# Mutating a minibinder against a fungal P-loop hydrolase

The target is a P-loop containing nucleoside triphosphate hydrolase protein from Pezizomycotina.

Target sequence: MPKNNLIQLSGPPGSGKSTTARLLSGPLNATIIDNDLLKSFFLENSVTSGAIDPFDEAAKLAYRLQWVLAEEFMAQGSTSASQEGKSQGREGATRSIIIDCVVNYNEVLETGQALADKYGWIYHYVEIRADSLDLLDSRMKRRVPLRSQRTGVLGRPRDMPANAQMIESEVGMEDSGARKNGSGEDIGVEVEKMKQKLKEKWMNPKRPADGGIVVSATGDLEERKVYILDKILGTDK

Starting binder: MKRRRSGRKYSLREIELAYYKFMVDQTDETGDEFIDALFSTGDREFIRDNAMFARHFARDSGLDSEAVDRFIEDVREELEEMR

Predicted structure:
């Protein structure tokens, strides 16, 4: 009997999680729960405008709602075919849920696994792994971002105030001779060093012990789709 | 929590460096240095907006730690003292 699938996508911003979710949704008969859409909805409708930190509150609400929706969808599909109307000879349509959310905390993995176990769904973890953050940065800069989405790997979200620009927007304009003794160059070199270290953190999301399904952010999309589907649907079943 | 500011003057580049150091390694030491750097500007709006961005970036990047929470609380307290 084919089982329903709960699929956690993982990967840094700009890695192609949303694109991958859409590629998988048709073949898997999947509902996509996109955390960024939920978060942007709260921001766009001023739901958190009275909060001390509207972006943080929108993130908290979006995360909670994500799991409320996932569980409701699973519950609706859990009706047993063995009841009075079970004379259907066809197998029930397999349903899937794709969670499009960054996996920055083990709680994300634990919650998803627990929900899958509770409803008899198969839990899958699919990581879109990036080899270069320069690629991710260029992708973010070319897209039309949602209100909550960053405009570059180190950039601010679209709707965050413009005067919050200590990053890459201004260097000490008054100290024009910065190249002379390297004191300005020393600070600039150290800034770039710290940027590189920060970029490395983006490549290390939380992962299940078995590593899950891993694909490249730079690979062919059709090959990525086929590979993931083969792993999830199991040609050996 | 009472925190004594260094009184040091920071350039924009030095503030940017303090920010990235805090984002790379979230400790009370890096947070306190970033606070000192922000408040060296004396610009309440600049301080508030960049502190909020730092908090958002840290959360969105999975850098959520006690140091980041303490950083925000300290910034809020010191902004009140500037009025």
């Amino acid at each position: 009997m084919p089982k329903n699938n709960l699929i956690q996508l993982s990967g840094p911003p700009g890695s192609g999680k949303s694109t991958t979710a859409r590629l998988l949704s048709g073949p898997l008969n999947a509902t996509i729960i996109d955390n960024d859409l939920l978060k942007s909805f709260f921001l766009e409708n001023s739901v958190t405008s009275g909060a001390i930190d509207p972006f943080d509150e929108a993130a908290k609400l979006a995360y909670r709602l994500q799991w409320v929706l996932a569980e409701e969808f699973m519950a609706q599909g859990s009706t047993s075919a063995s009841q009075e109307g079970k004379s259907q000879g066809r197998e029930g349509a397999t349903r899937s849920i794709i969670i499009d959310c960054v996996v920055n905390y083990n709680e994300v993995l634990e919650t998803g696994q627990a929900l899958a176990d509770k409803y008899g769904w198969i839990y899958h973890y699919v990581e879109i792994r990036a080899d270069s953050l320069d690629l991710l940065d260029s992708r973010m800069k070319r897209r039309v971002p949602l209100r909550s989405q960053r405009t570059g790997v180190l950039g601010r979200p679209r709707d965050m105030p413009a005067n919050a620009q200590m990053i890459e927007s201004e260097v000490g304009m008054e100290d024009s001779g910065a190249r002379k003794n390297g004191s300005g160059e020393d600070i600039g070199v150290e800034v770039e060093k710290m940027k590189q270290k920060l970029k490395e953190k983006w490549m290390n999301p939380k992962r299940p012990a078995d590593g899950g399904i891993v694909v490249s952010a730079t690979g062919d999309l059709e090959e990525r789709k086929v590979y993931i589907l083969d792993k999830i649907l199991g040609t050996d079943k | 929590m009472k925190r004594r500011r260094s009184g040091r003057k920071y350039s924009l580049r030095e503030i940017e460096l303090a920010y990235y150091k805090f984002m790379v390694d979230q400790t009370d030491e890096t947070g306190d240095e970033f606070i000192d750097a922000l408040f060296s500007t004396g610009d309440r709006e600049f301080i508030r907006d960049n502190a909020m961005f730092a908090r958002h970036f840290a959360r969105d990047s999975g850098l959520d730690s006690e140091a980041v929470d303490r950083f925000i609380e300290d910034v809020r307290e010191e902004l009140e003292e500037m009025r």

Every structure here, and every verdict on whether binding rises, falls or holds, is computed rather than measured.

## L17S, M52G and R59V

The binder's L17 rests against the target's E190 and V191, M52 grazes target residues I52 to P54, and R59 forms a salt bridge with the target's D56.

Introducing these mutations is predicted to leave binding intact, so the starting design remains the incumbent, the best so far. The binder repositions, S17 hydrogen-bonds to the target's E185 and E190, and V59's backbone bonds to N104. New polar contacts may offset the lost packing and salt bridge.

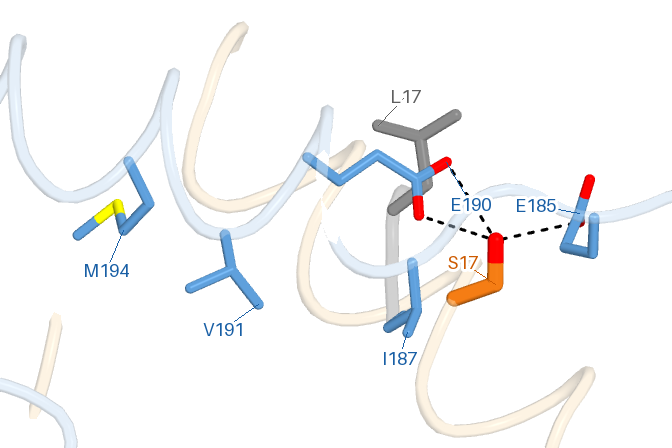
L17S near the target's E185, E190 and V191, with the old side chain gray, the new one orange and target residues blue. Here and below, any dashes link polar atoms that lie close in one sampled model; the text follows the consensus of the predictions, so the two can differ.

## E45R and R55Q

On the binder's third helix, E45 hydrogen-bonds to the target's N163, and R55 pairs with the target's D53 and D56.

In the modelled complex, this mutant is affinity-neutral and the incumbent stays. Both new side chains only brush their former partners, so those polar links seem to contribute little, perhaps because water competes for them.

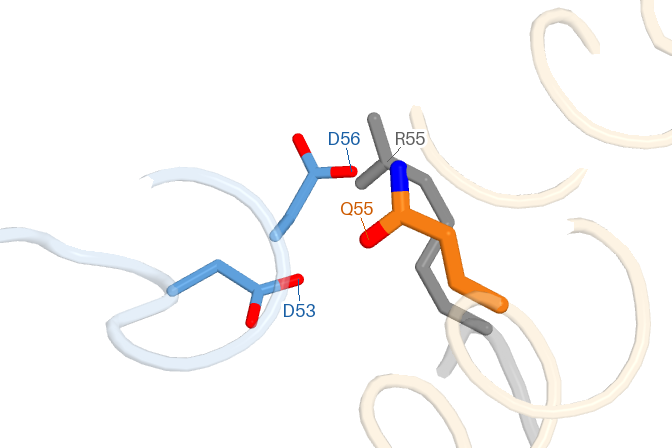
R55Q beside the target's D53 and D56.

## N50L, H56F and D64P

The binder's N50 touches the target's A164 and M166, bonding to the latter's backbone. H56 lies against the target's F55, P157 and M160, while loop residue D64 has no lasting partner.

The mutant is expected to equal the incumbent and is not kept. L50 meets the target's I167, F56 adds R150 to the histidine's contacts, and P64 stays unengaged. Greasier side chains plausibly suit this surface, but a lost hydrogen bond and lost packing elsewhere may cancel the benefit.

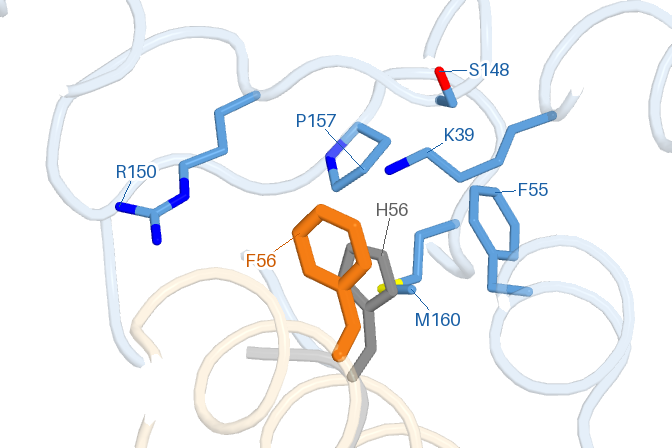
H56F among the target's F55, R150, P157 and M160.

## L12F and F53E

The binder's L12 makes no consistent contact, whereas F53 spreads across the target's G155, R156, P157, M160 and I167.

With both mutations in place, predicted binding stays level, and neither is retained. F12 reaches the target's M166 and S169, while E53 gives up most of the ring's contacts and forms a salt bridge with R150. These gains may compensate for the missing ring.

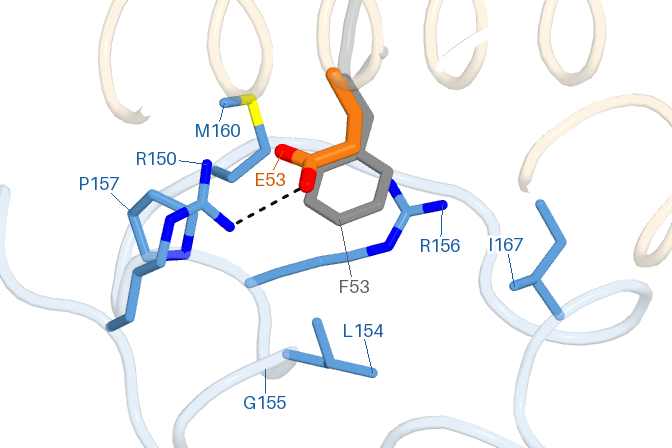
F53E with the target's R150, R156, M160 and I167.

## V24D, F53V and F57W

The binder's V24 sits against the target's M194, K197 and L198. F53 covers the target loop around R156, and F57 nestles among R150, L154, L198 and W202.

Applied together, these mutations yield a looser binder in the prediction and are dropped. The binder shifts, bringing D24 near the target's similarly charged E190. V53 holds only R156 and M160, and W57 gains M194 but loses L154 and W202. Charge repulsion and a poorer hydrophobic fit could both contribute.

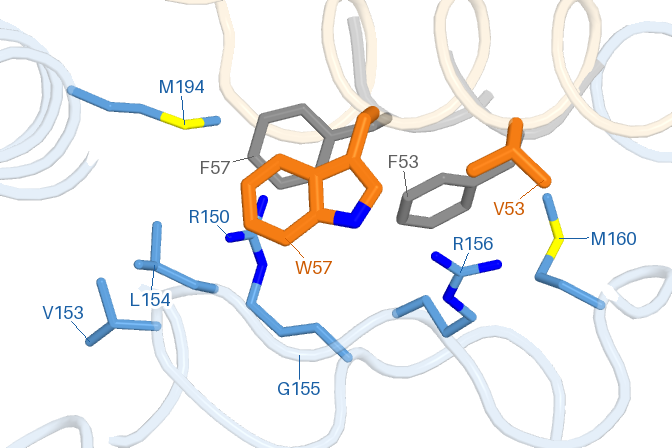
F57W and F53V near the target's R150, L154, R156, M160 and M194.

## E16Q, N50L and H56F

E16, on the binder's first helix, leans on the target's V191. N50 contacts the target's A164 and M166, and H56 the target's F55, P157 and M160.

As far as predicted binding goes, this set is beneficial, and it becomes the incumbent. Q16 bonds to the backbone of the target's M166 and nestles against I167 and I187. L50 meets N163 and I167, while F56 meets R150, P157 and M160.

N50L and H56F were neutral alongside D64P, so either glutamine helps or proline masked a gain. An uncharged amide plausibly suits these hydrophobic neighbors better than a carboxylate.

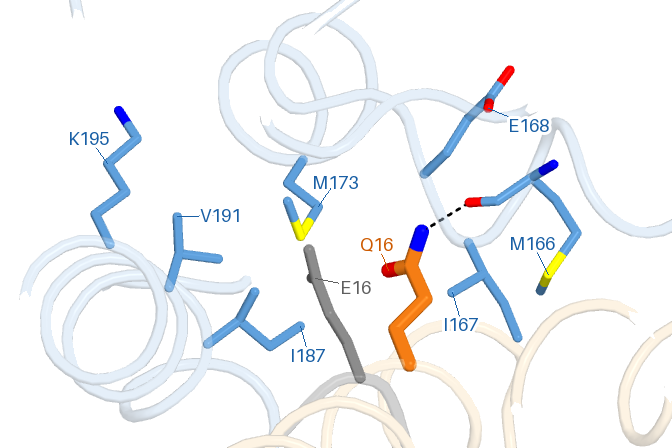
E16Q with the target's M166, I167, I187 and V191.

## Y19M and M52Y

In the new incumbent, Y19 touches the target's I167, and M52 lies along the target's D53, P54 and P161.

Introducing this pair is predicted to lower binding sharply, so it is discarded. No reliable binding arrangement emerges, leaving no new contacts to inspect. Glycine was tolerated at 52 in an earlier mutant, so a bulky ring might crowd the site, though Y19M could also be responsible.

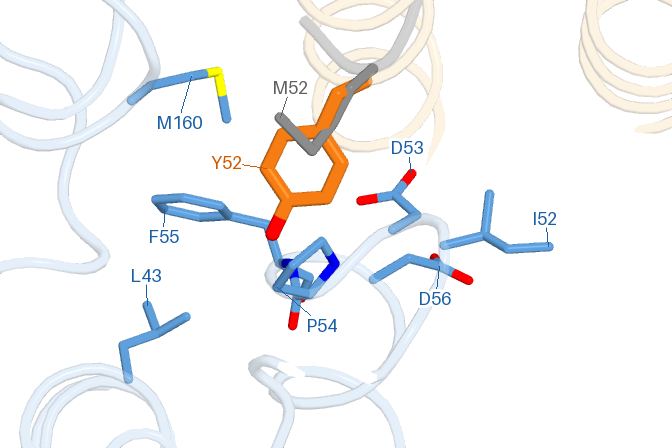
M52Y overlaid on the incumbent's pose, near the target's D53, P54 and M160.

## L17Q, V24M and F46V

The binder's L17 contacts the target's D186 and I187, V24 sits against K193 and M194, and F46 touches N163 and M166.

Computationally, this mutant is strongly affinity-reducing and is set aside. Its placement on the target is uncertain. Three hydrophobic contacts change at once, and none can be singled out.

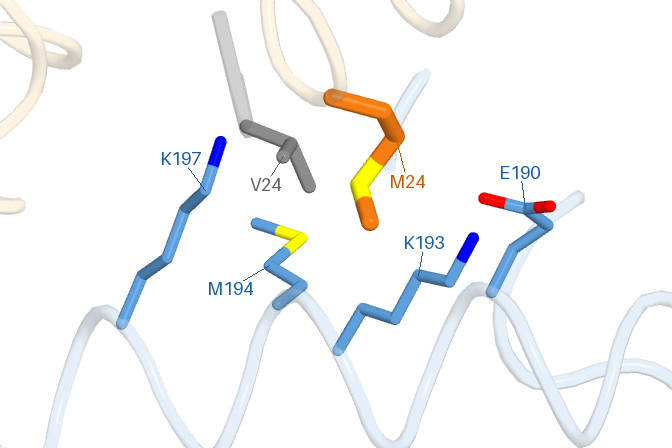
V24M near the target's E190, K193, M194 and K197.

## M23L, D49N and G62N

The binder's M23 touches the target's M194. D49 lies against P161 and hydrogen-bonds to N163, and the backbone of G62 bonds to the target's K201.

The mutant is expected to fall far short of the incumbent, which stays. There is no trustworthy complex to explain why. One possibility is that the binder's loop needs glycine's freedom to adopt unusual backbone angles.

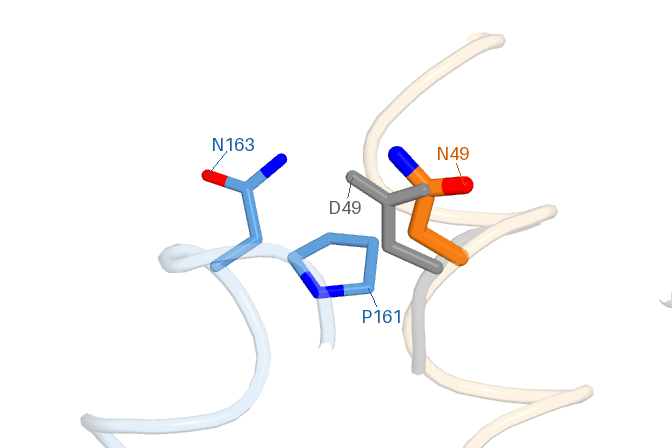
D49N overlaid on the incumbent's pose, beside the target's P161 and N163.

## Y19W and K21L

Both positions are on the binder's first helix, where Y19 meets the target's I167 and K21 lies against E190.

With these mutations in place, predicted binding falls steeply, and both are dropped. The model cannot place the binder convincingly. Leucine would remove a positive charge beside an acidic target residue, and tryptophan adds bulk, but either explanation is conjecture.

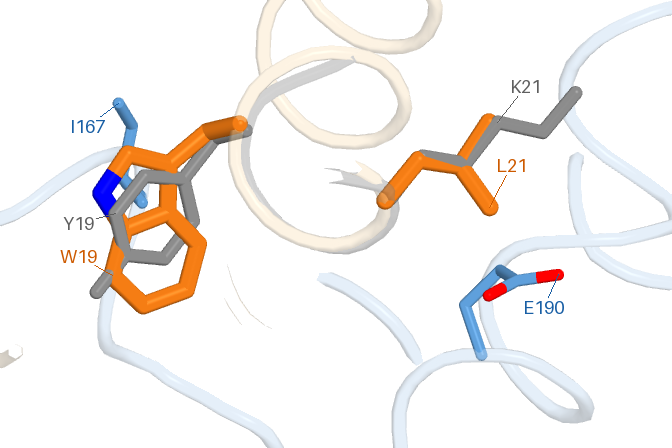
K21L and Y19W overlaid on the incumbent's pose, with the target's E190 and I167.

## D60E and S61W

At the end of the binder's third helix, both residues hold the target's R150, D60 through a salt bridge and S61 through a hydrogen bond.

This pair yields a much looser binder in the prediction and is rejected. E60 keeps the salt bridge and adds a backbone bond to the target's N104. W61 presses against R150, V153, L198 and W202, but the hydrogen bond is gone. Extra contact evidently need not help, perhaps because this spot fits a small polar side chain.

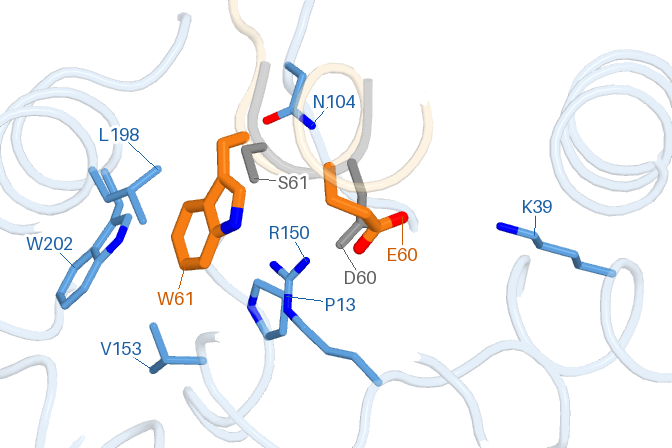
S61W and D60E around the target's N104, R150, L198 and W202.

## L17S and L63Y

The binder's L17 touches the target's D186 and I187, while L63, in a binder loop, touches the target's K197.

For predicted binding, the combination is detrimental, so the incumbent stands. S17 has no lasting partner. Y63 reaches both K197 and K201 on the target, but the binder's G62 loses its bond to K201. L17S appeared earlier in a neutral mutant, where it found hydrogen bonds, so their absence or the disturbed loop may explain the drop.

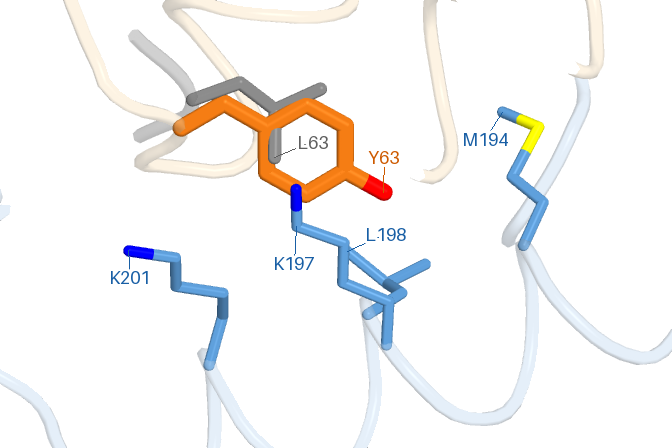
L63Y beside the target's K197 and K201.

## S61Q and G62R

The binder's S61 hydrogen-bonds to the target's R150, and G62 offers its backbone to K201.

Introducing both mutations is predicted to lower binding greatly, and neither is kept. Q61 moves to the target's L198 and W202, hydrogen-bonding to the latter, while R62 touches N104 and P205. Both original bonds vanish, again suggesting that this turn suits small residues.

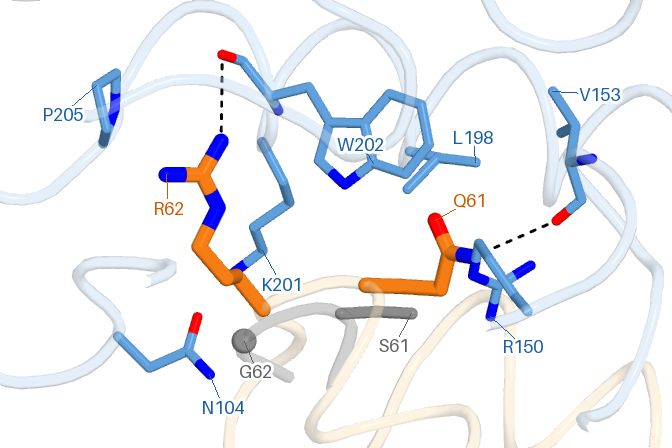
S61Q and G62R among the target's R150, L198, K201, W202 and P205.

## Y20F and D49F

The binder's Y20 bonds to the backbone of the target's I167 and rests against V191 and M194. D49 touches the target's P161 and bonds to N163.

By computation, this mutant is strongly affinity-reducing, and it is discarded. No dependable docking position emerges. Phenylalanine can make neither side-chain hydrogen bond, a plausible cause, though the two losses cannot be separated.

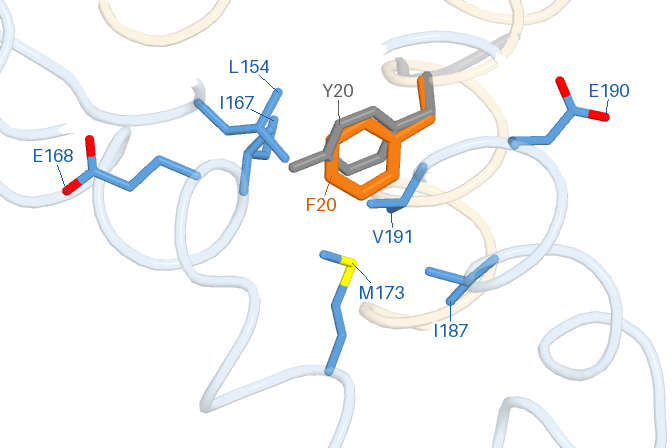
Y20F overlaid on the incumbent's pose, near the target's I167, I187 and V191.

## R59K and D64E

The binder's R59 pairs with the target's D56 and bonds through its backbone to N104. D64 has no regular partner.

The mutant is expected to surpass the incumbent, and it takes over. K59 preserves both interactions, while E64 hydrogen-bonds to the target's Y105. Glutamate's extra carbon may supply the necessary reach, although neither mutation is tested alone.

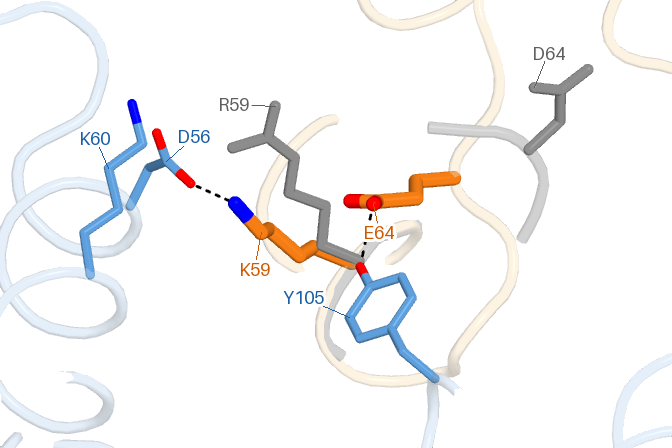
R59K and D64E with the target's D56, K60 and Y105.

## Y19R and F57M

The binder's Y19 touches the target's I167, and F57 sits among R150, L154, M194 and L198.

With this pair in place, predicted binding stays level, and the incumbent is retained. R19 disengages, M57 keeps only the target's R150 and L154, and the binder's L12 finds new neighbors. Neither ring appears indispensable, which also argues against loss of the tyrosine alone explaining the earlier setbacks at 19.

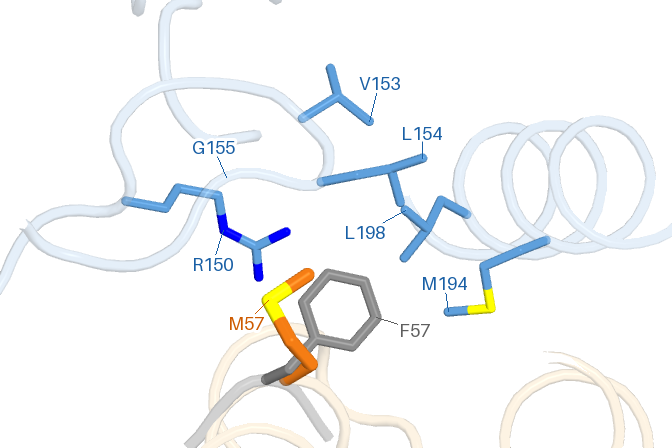
F57M near the target's R150, L154, M194 and L198.

## R13H, Q16I and S61G

The binder's R13 touches the target's I187. Q16 bonds to the backbones of the target's M166 and I167, and S61 bonds to R150 and, through its backbone, W202.

Together, these mutations yield a far looser binder in the prediction and are dropped. The binder has no convincing placement. Isoleucine and glycine cannot make the old side-chain hydrogen bonds, which may matter, but R13H could contribute too.

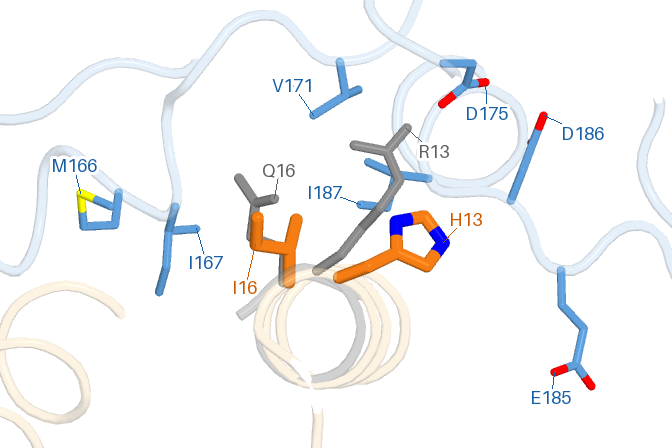
R13H and Q16I overlaid on the incumbent's pose, near the target's M166, I167 and I187.

## What this target wants from a binder

The best design carries E16Q, N50L, H56F, R59K and D64E. It is predicted to bind far better than the start, with a confidently modelled interface.

Final binder: MKRRRSGRKYSLREIQLAYYKFMVDQTDETGDEFIDALFSTGDREFIRDLAMFARFFAKDSGLESEAVDRFIEDVREELEEMR

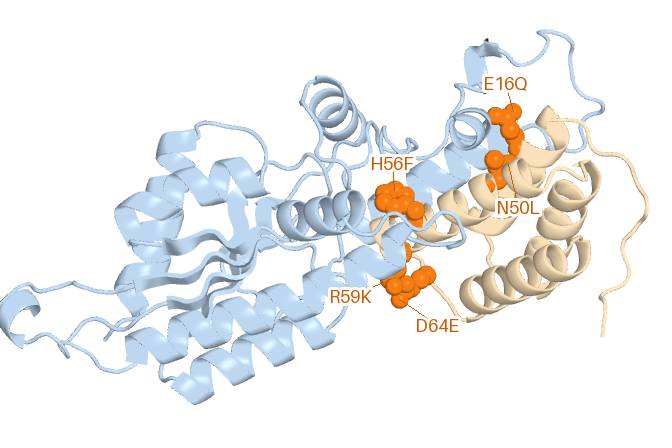
The whole final complex, with the target pale blue, the binder pale orange and side chains that differ from the start as orange spheres.

On the binder's first helix, the predictions favor hydrogen-bonding side chains at 16 and 20, where glutamine and tyrosine reach the target's backbone around I167, and a compact hydrophobic residue at 24. On the third helix, they favor L50 and F56 against the target's I167, P157 and M160, with D49 bonding to N163. F53 and F57 add broad packing, though each has a tolerated replacement.

Around the end of that helix, the favored pattern is K59 facing the target's D56, D60 and S61 holding R150, glycine at 62, and E64 reaching Y105. Binder positions 45 and 55 look permissive.

The predictions argue against replacing D49, S61 or G62, putting an acid at 24 near the target's E190, or stripping the hydrogen-bonding groups from 16 and 20. Since mutations always came in groups, these preferences remain inferences.